User: The target is a bacterial polymerase nucleotidyl transferase domain-containing protein: MGLPAFNADGDLPPGVYLVTLADALARFGRGSAQRQVVAGRLARIHGLAASTGRLARFVVFGSFVTAKPDPRDVDVVLLMDDGFDVTATADDVAAVFDHAEADARLGASVFWATRSGAFGGEQAMIEYWQTRRDGRLRGILEIVPEQS

The starting antibody Fv, numbered sequentially along each chain, is: VH: QVQLVQSGAEVKKPGASVKVSCKASGYTSDRYVISWVRQAPGQGIEWMGWILFDIGKANYAQKVQGRVTMTTDRSTSTAYMDLRSLRSDDTAVYYCAREAPYEGLLSDDSGREFVWGQGTTVTVSS VL: DVVMTQSPLSLPVTLGQPASISCRSSQSLLDGNSNTYLNWFQQRPGQSPRRLIYKVSNRASGVPDRFSGSGSGTDFTLKISRVEAEDVGFYYCMQRTEDSFTFGGGTKVEIK

Backbone model:
């Protein structure tokens, strides 16, 4: 409900849209069997990342958050609290933070940094992922907790 | 076979400009940062700026702000550094270097390495 | 702005003996908690620099185990446990902030 219509290119208009996981899945996890599969992957990745207790920001970009009928995978960028140590995590959680493992085992394209390690700072990180490879801007999602 | 190959040596007069190229090969991703540094004869290493290769966003060191422009050409996998209004104290070896901007990016041998080009000597003399 | 100060500027060494290089920052590098982006580079005569150490103490791929890094806050050290002839050259520390790089002034290592 708080998300705008897709623009003429099939993207969300430029911006970072704060949504709950449930709202993101309701908007983008329907419409095809493929979207339901990818939605399941998103929910799993979010659950594993959140289980660390160190997840600061969770951003979804790429074809899943567009009008594309059958996106192949889910694209996320994770910002972890400083002090997060991936080597101290269980194997299935650690797979989220290894790009090749996440692709092979979880069907997801995952990028991550700690807050202080984000190249150019958090603002530049967000702007980077809003930028398509052809240079045009697009809308992306940030998954936030449910309000209590 | 990840490498950065830079353009050849340049001799310039004060007031001229120079454009140094840095061609990447052996990489499967364009999600990386190119940093430019220089080393004057007998001196240490001075950072000049960086550029995000795939989107062309640059950030320049204060000392060279206004005289330098960094660009990329994704079709040729080449980064450029253009330094204008040259002075004799711009005489240096100029290097490009590559690193990944974020953790967890695809690991080839250069995914986490700070890979350097071979250097380009620029001499500014009257 | 962070200033990185290396000492000594010149370090004559004897083959097979240990060597130690200090790098001090003008500000604590513990900002953002435990993620210190301090690197050490080696530049052999006539060559491009190469990274030896990243994030204070991690050896880069292919770097011999005689090289080690340590430190925190403002004080960092590169150690060579047993100097070899091929270790001659310049050594630089470098820190990365979120949007800039700062190098130390360098330390020349030479065999006496």

Advisor: All structures here are computer models, and the effects on binding are predicted from them rather than measured.

User: What does heavy-chain Y102F do?

Advisor: Predicted affinity increases. In CDR-H3, tyrosine rests against the target's W129, whereas phenylalanine also reaches F111, M125 and Y128. Dropping the hydroxyl probably suits this hydrophobic patch. Elsewhere, light-chain N35 gains a hydrogen bond to the target's F84 backbone, and heavy-chain K57 loses its salt bridge to target E127. This design becomes the incumbent.

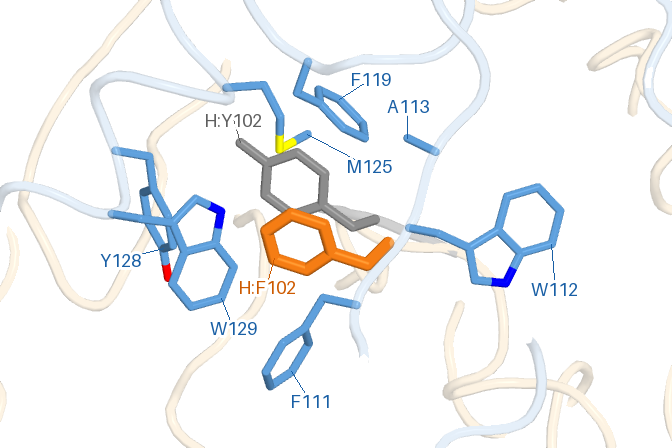
Heavy-chain Y102F, old side chain gray and new orange, with target residues including F111, M125, Y128 and W129 in blue. The close-ups each come from a single predicted structure, whose polar contacts are dashed; the text counts only contacts that most of the models share.

User: What about heavy-chain L52K with F102N?

Advisor: The pair is a far poorer predicted binder and is dropped. In the incumbent, L52 in CDR-H2 lies against the target's Y128, and F102 fills the patch beside it. The variant cannot be placed reliably, so its contacts are unknown. Charged and polar replacements plausibly suit this surface badly, but their effects cannot be separated.

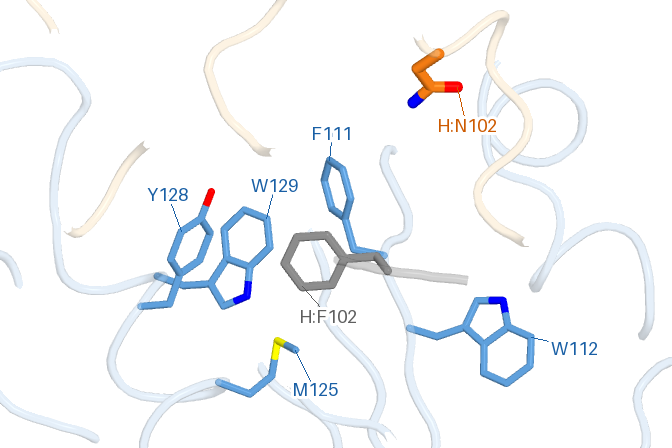
Heavy-chain F102N, laid onto the earlier design's pose, near target F111, M125, Y128 and W129.

User: And heavy-chain R31Y?

Advisor: It is expected to reduce affinity. Arginine in CDR-H1 lies against the target's F111 and W129 and hydrogen-bonds to Y128. Tyrosine only leans on M125 and Y128, and heavy-chain R74 loses its hydrogen bond to the target's R133 backbone. These losses seem to outweigh new CDR-H2 contacts and the removal of a positive charge near R133. R31 stays.

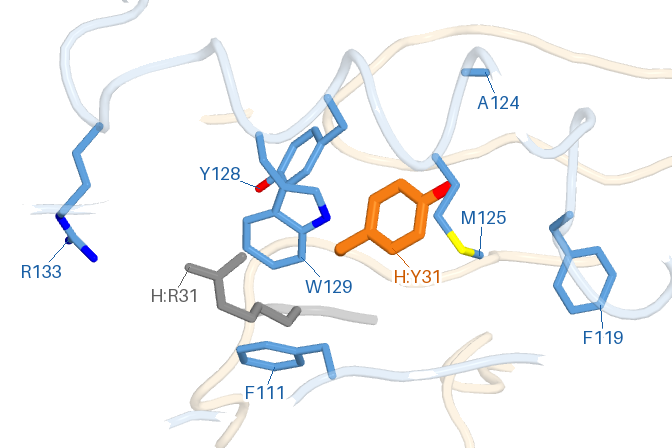
Heavy-chain R31Y beside target F111, M125, Y128, W129 and R133.

User: The next step is light-chain E98Q. How does it fare?

Advisor: It is a better predicted binder and becomes the incumbent. Both residues at this CDR-L3 position touch the target's G121 and bond backbone to backbone with G120. Glutamine adds a hydrogen bond to the R115 backbone and contacts with S116 and A118. Its amide can donate hydrogen bonds, unlike a carboxylate, which probably suits the backbone carbonyls there.

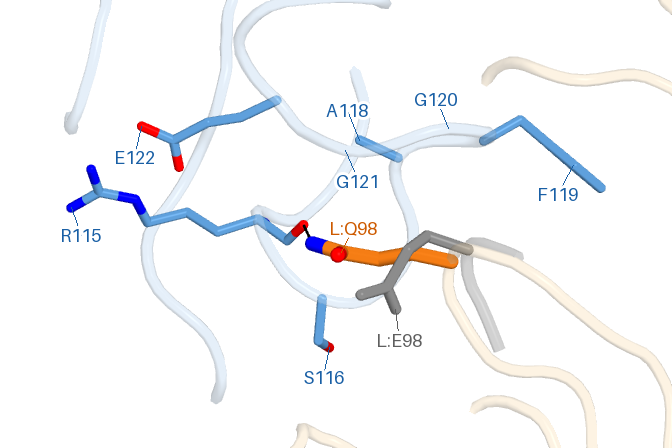
Light-chain E98Q with target R115, S116, A118, G120 and G121.

User: What happens with heavy-chain R31F plus light-chain G32R?

Advisor: Predicted affinity decreases, so neither is kept. F31 rests on the target's Y128 and W129 and bonds to Y128 through its own backbone, but misses F111. R32 in CDR-L1 reaches target D82 and G83, where glycine has no stable contact. Losing R31 is a plausible cause, though this step isolates neither mutation.

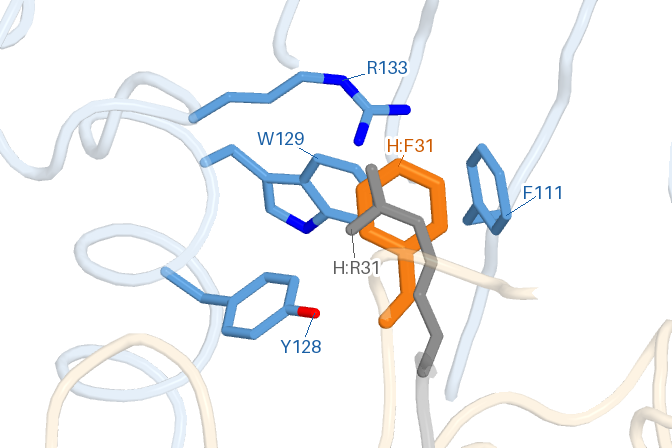
Heavy-chain R31F near target F111, Y128, W129 and R133.

User: And heavy-chain R31V alone?

Advisor: This mutation is expected to reduce affinity, and the incumbent stands. Short valine touches only the target's Y128, without a hydrogen bond. All three replacements lose F111, suggesting that arginine's long reach and polar tip are useful here.

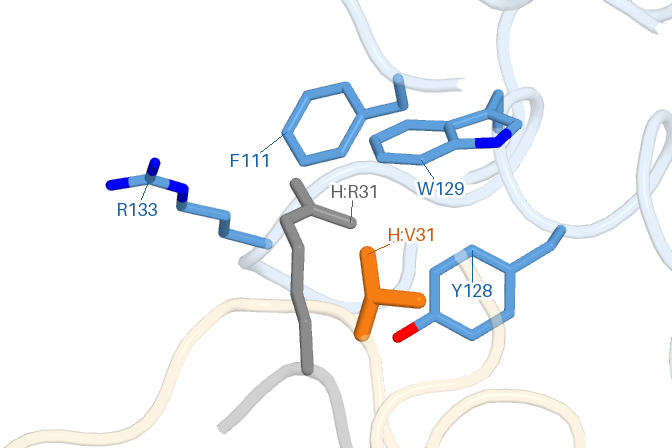
Heavy-chain R31V with target F111, Y128, W129 and R133.

User: What about heavy-chain E99L with light-chain L29R?

Advisor: Together they are expected to enhance affinity, and both join the incumbent. At the base of CDR-H3, glutamate only grazes the target's F119, while leucine sits against it. A hydrocarbon is a likelier partner for that ring than a charge. Position 29 in CDR-L1 has no stable target contact before or after, but neither mutation appears alone, so the credit stays with the pair.

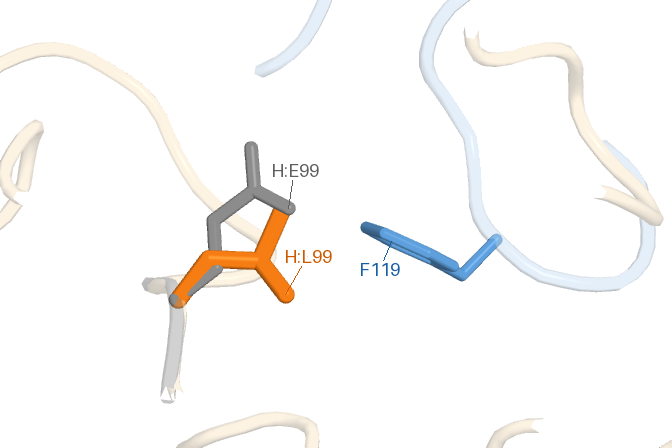
Heavy-chain E99L beside target F119.

User: How do heavy-chain L105P and light-chain T97H fare together?

Advisor: Predicted affinity decreases sharply, and both are discarded. Proline in CDR-H3 trades leucine's contacts with the target's H99 and F111 for D98, and neighboring G104 loses its backbone bond to H99. In CDR-L3, histidine loses threonine's light touch on target S116, while neighboring Q98 lets go of R115 and A118. Either loop's disturbance could be responsible.

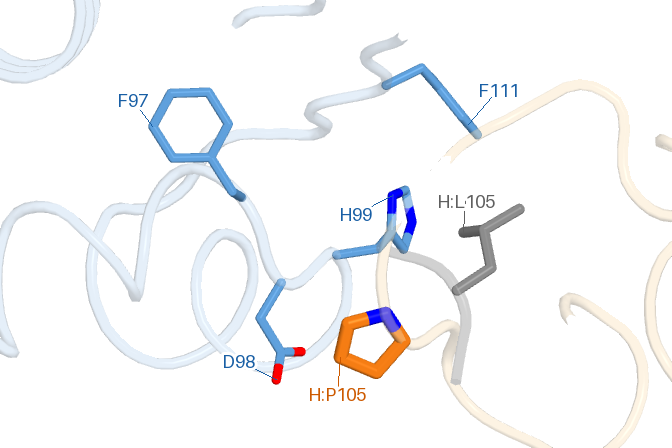
Heavy-chain L105P near target F97, D98, H99 and F111.

User: What does light-chain G32T do?

Advisor: Predicted affinity is essentially unchanged, so glycine stays. It skims the target's G83, and threonine skims D82 and G83, apparently too lightly to matter.

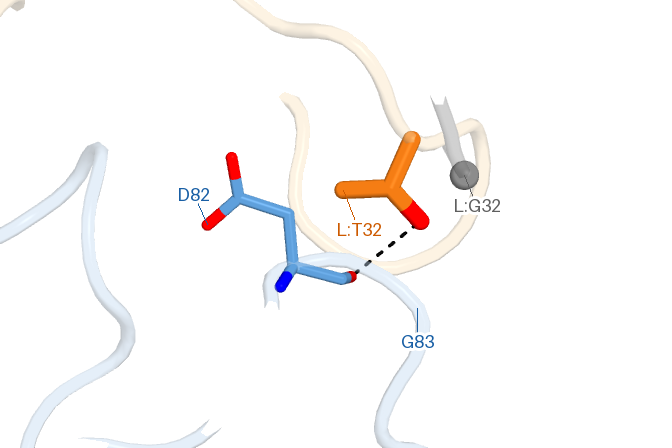
Light-chain G32T near target D82 and G83.

User: And heavy-chain E103Y?

Advisor: It is a much poorer predicted binder and is not kept. Glutamate in CDR-H3 lies against the target's W112 and pairs with it backbone to backbone. Tyrosine contacts H99 and F111 instead, the binder shifts, and heavy-chain F102 loses target F111 and M125. The bulky ring probably pulls the loop away from its pairing with the target strand.

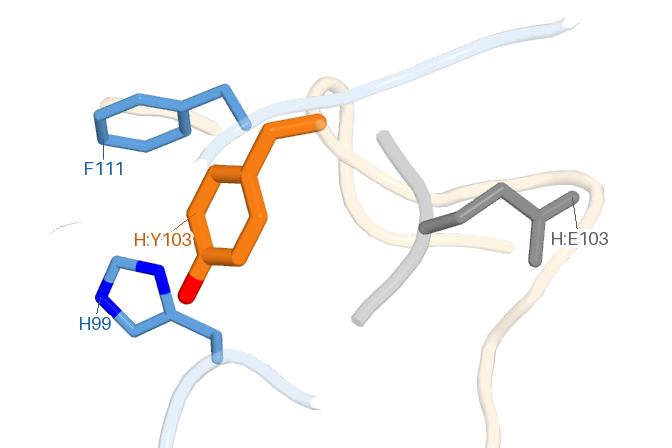
Heavy-chain E103Y near target H99 and F111, with the old binder laid onto the new pose.

User: What about light-chain T97P?

Advisor: It is expected to reduce affinity greatly, so T97 stays. Threonine's faint contact with the target's S116 disappears, and light-chain R96 no longer rests against target G117. Such small changes hardly explain the size of the drop. Both variants altered here disturb a neighbor, so threonine may help shape CDR-L3.

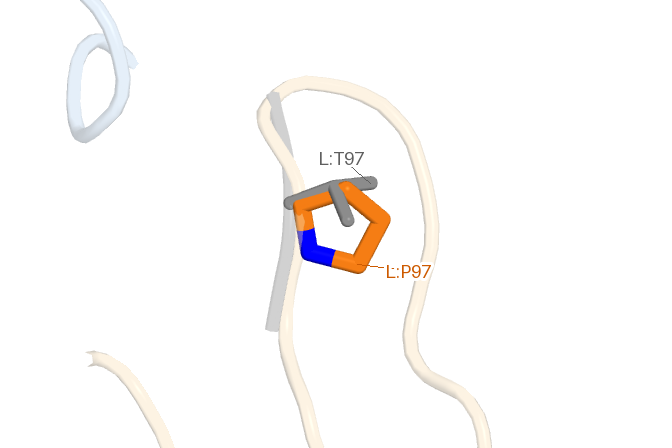
Light-chain T97P, with no target residue close enough to be drawn.

User: And light-chain D99N?

Advisor: Predicted affinity holds about level, and the incumbent stands. Both CDR-L3 residues merely brush the target's G120, so the charge seems unimportant.

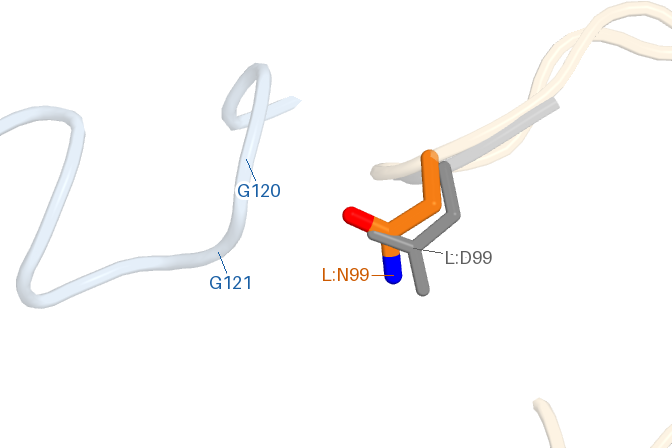
Light-chain D99N beside target G120 and G121.

User: How does light-chain N35Y fare?

Advisor: It is a comparable predicted binder and is not adopted. Asparagine in CDR-L1 hydrogen-bonds to the target's D82 and F84 backbones and touches T114. Tyrosine keeps only T114, and the contacts do not explain why that costs so little.

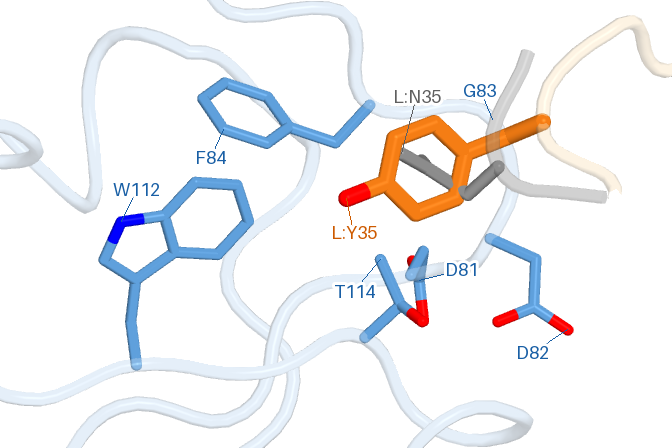
Light-chain N35Y near target D82, F84 and T114.

User: What about light-chain S34R?

Advisor: It is expected to leave affinity about the same, so serine stays. Arginine in CDR-L1 replaces serine's hydrogen bond to the target's F84 backbone with contact and a salt bridge to D85, apparently an even trade.

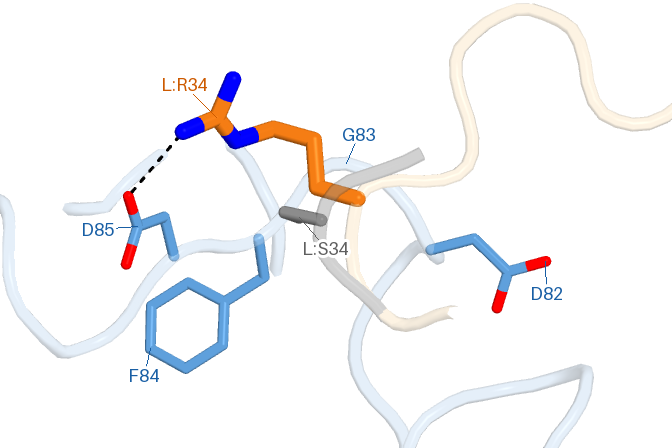
Light-chain S34R with target F84 and D85.

User: And heavy-chain D54L with light-chain Y37R?

Advisor: Predicted affinity barely moves, and neither is kept. Leucine in CDR-H2 loses aspartate's hydrogen bond to the target's Y128 but extends its contact to T131 and R133. Arginine in CDR-L1 keeps tyrosine's contact with target G117 but not its bond to T114. Heavy-chain D30 and R74 also lose their polar links to R133. Gains and losses may cancel.

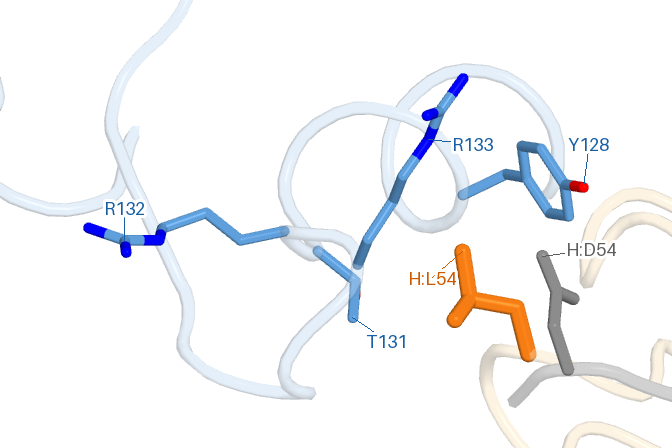
Heavy-chain D54L near target Y128, T131 and R133.

User: Which design is best overall?

Advisor: The design with heavy-chain Y102F and E99L and light-chain E98Q and L29R is a far better predicted binder than the start, and its interface is modelled with confidence: VH: QVQLVQSGAEVKKPGASVKVSCKASGYTSDRYVISWVRQAPGQGIEWMGWILFDIGKANYAQKVQGRVTMTTDRSTSTAYMDLRSLRSDDTAVYYCARLAPFEGLLSDDSGREFVWGQGTTVTVSS VL: DVVMTQSPLSLPVTLGQPASISCRSSQSRLDGNSNTYLNWFQQRPGQSPRRLIYKVSNRASGVPDRFSGSGSGTDFTLKISRVEAEDVGFYYCMQRTQDSFTFGGGTKVEIK

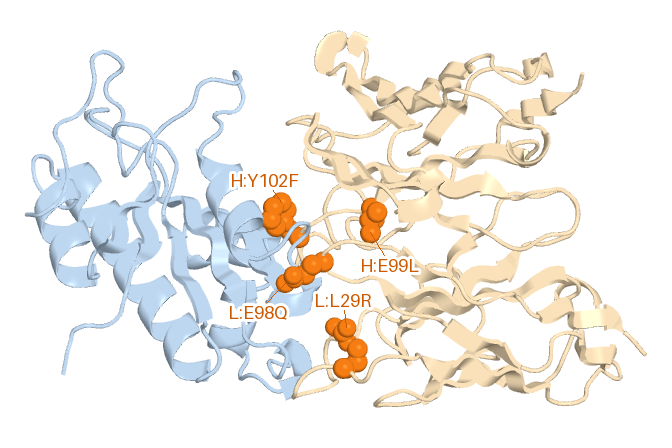
The final complex, target pale blue and binder pale orange, with side chains that differ from the start as orange spheres.

User: What does this target want from a binder?

Advisor: The predictions favor nonpolar cover for two hydrophobic sites. The target's F111, M125, Y128 and W129 suit phenylalanine at heavy-chain 102, flanked by arginine at heavy-chain 31. Target F119 is surrounded by heavy-chain V33, W50, L99 and P101 and light-chain R96 and F101.

They also favor hydrogen bonds to exposed target backbone: heavy-chain E103 with W112, heavy-chain G104 with H99, and a neutral amide at light-chain 98 reaching R115.

They disfavor aromatics or valine at heavy-chain 31, tyrosine at heavy-chain 103 and proline at light-chain 97. Polar replacements at heavy-chain 52 and 102, and heavy-chain L105P with light-chain T97H, fare badly as pairs. Light-chain 34, 35 and 99 tolerate the mutations tried, as does threonine at light-chain 32, but offer no predicted gain.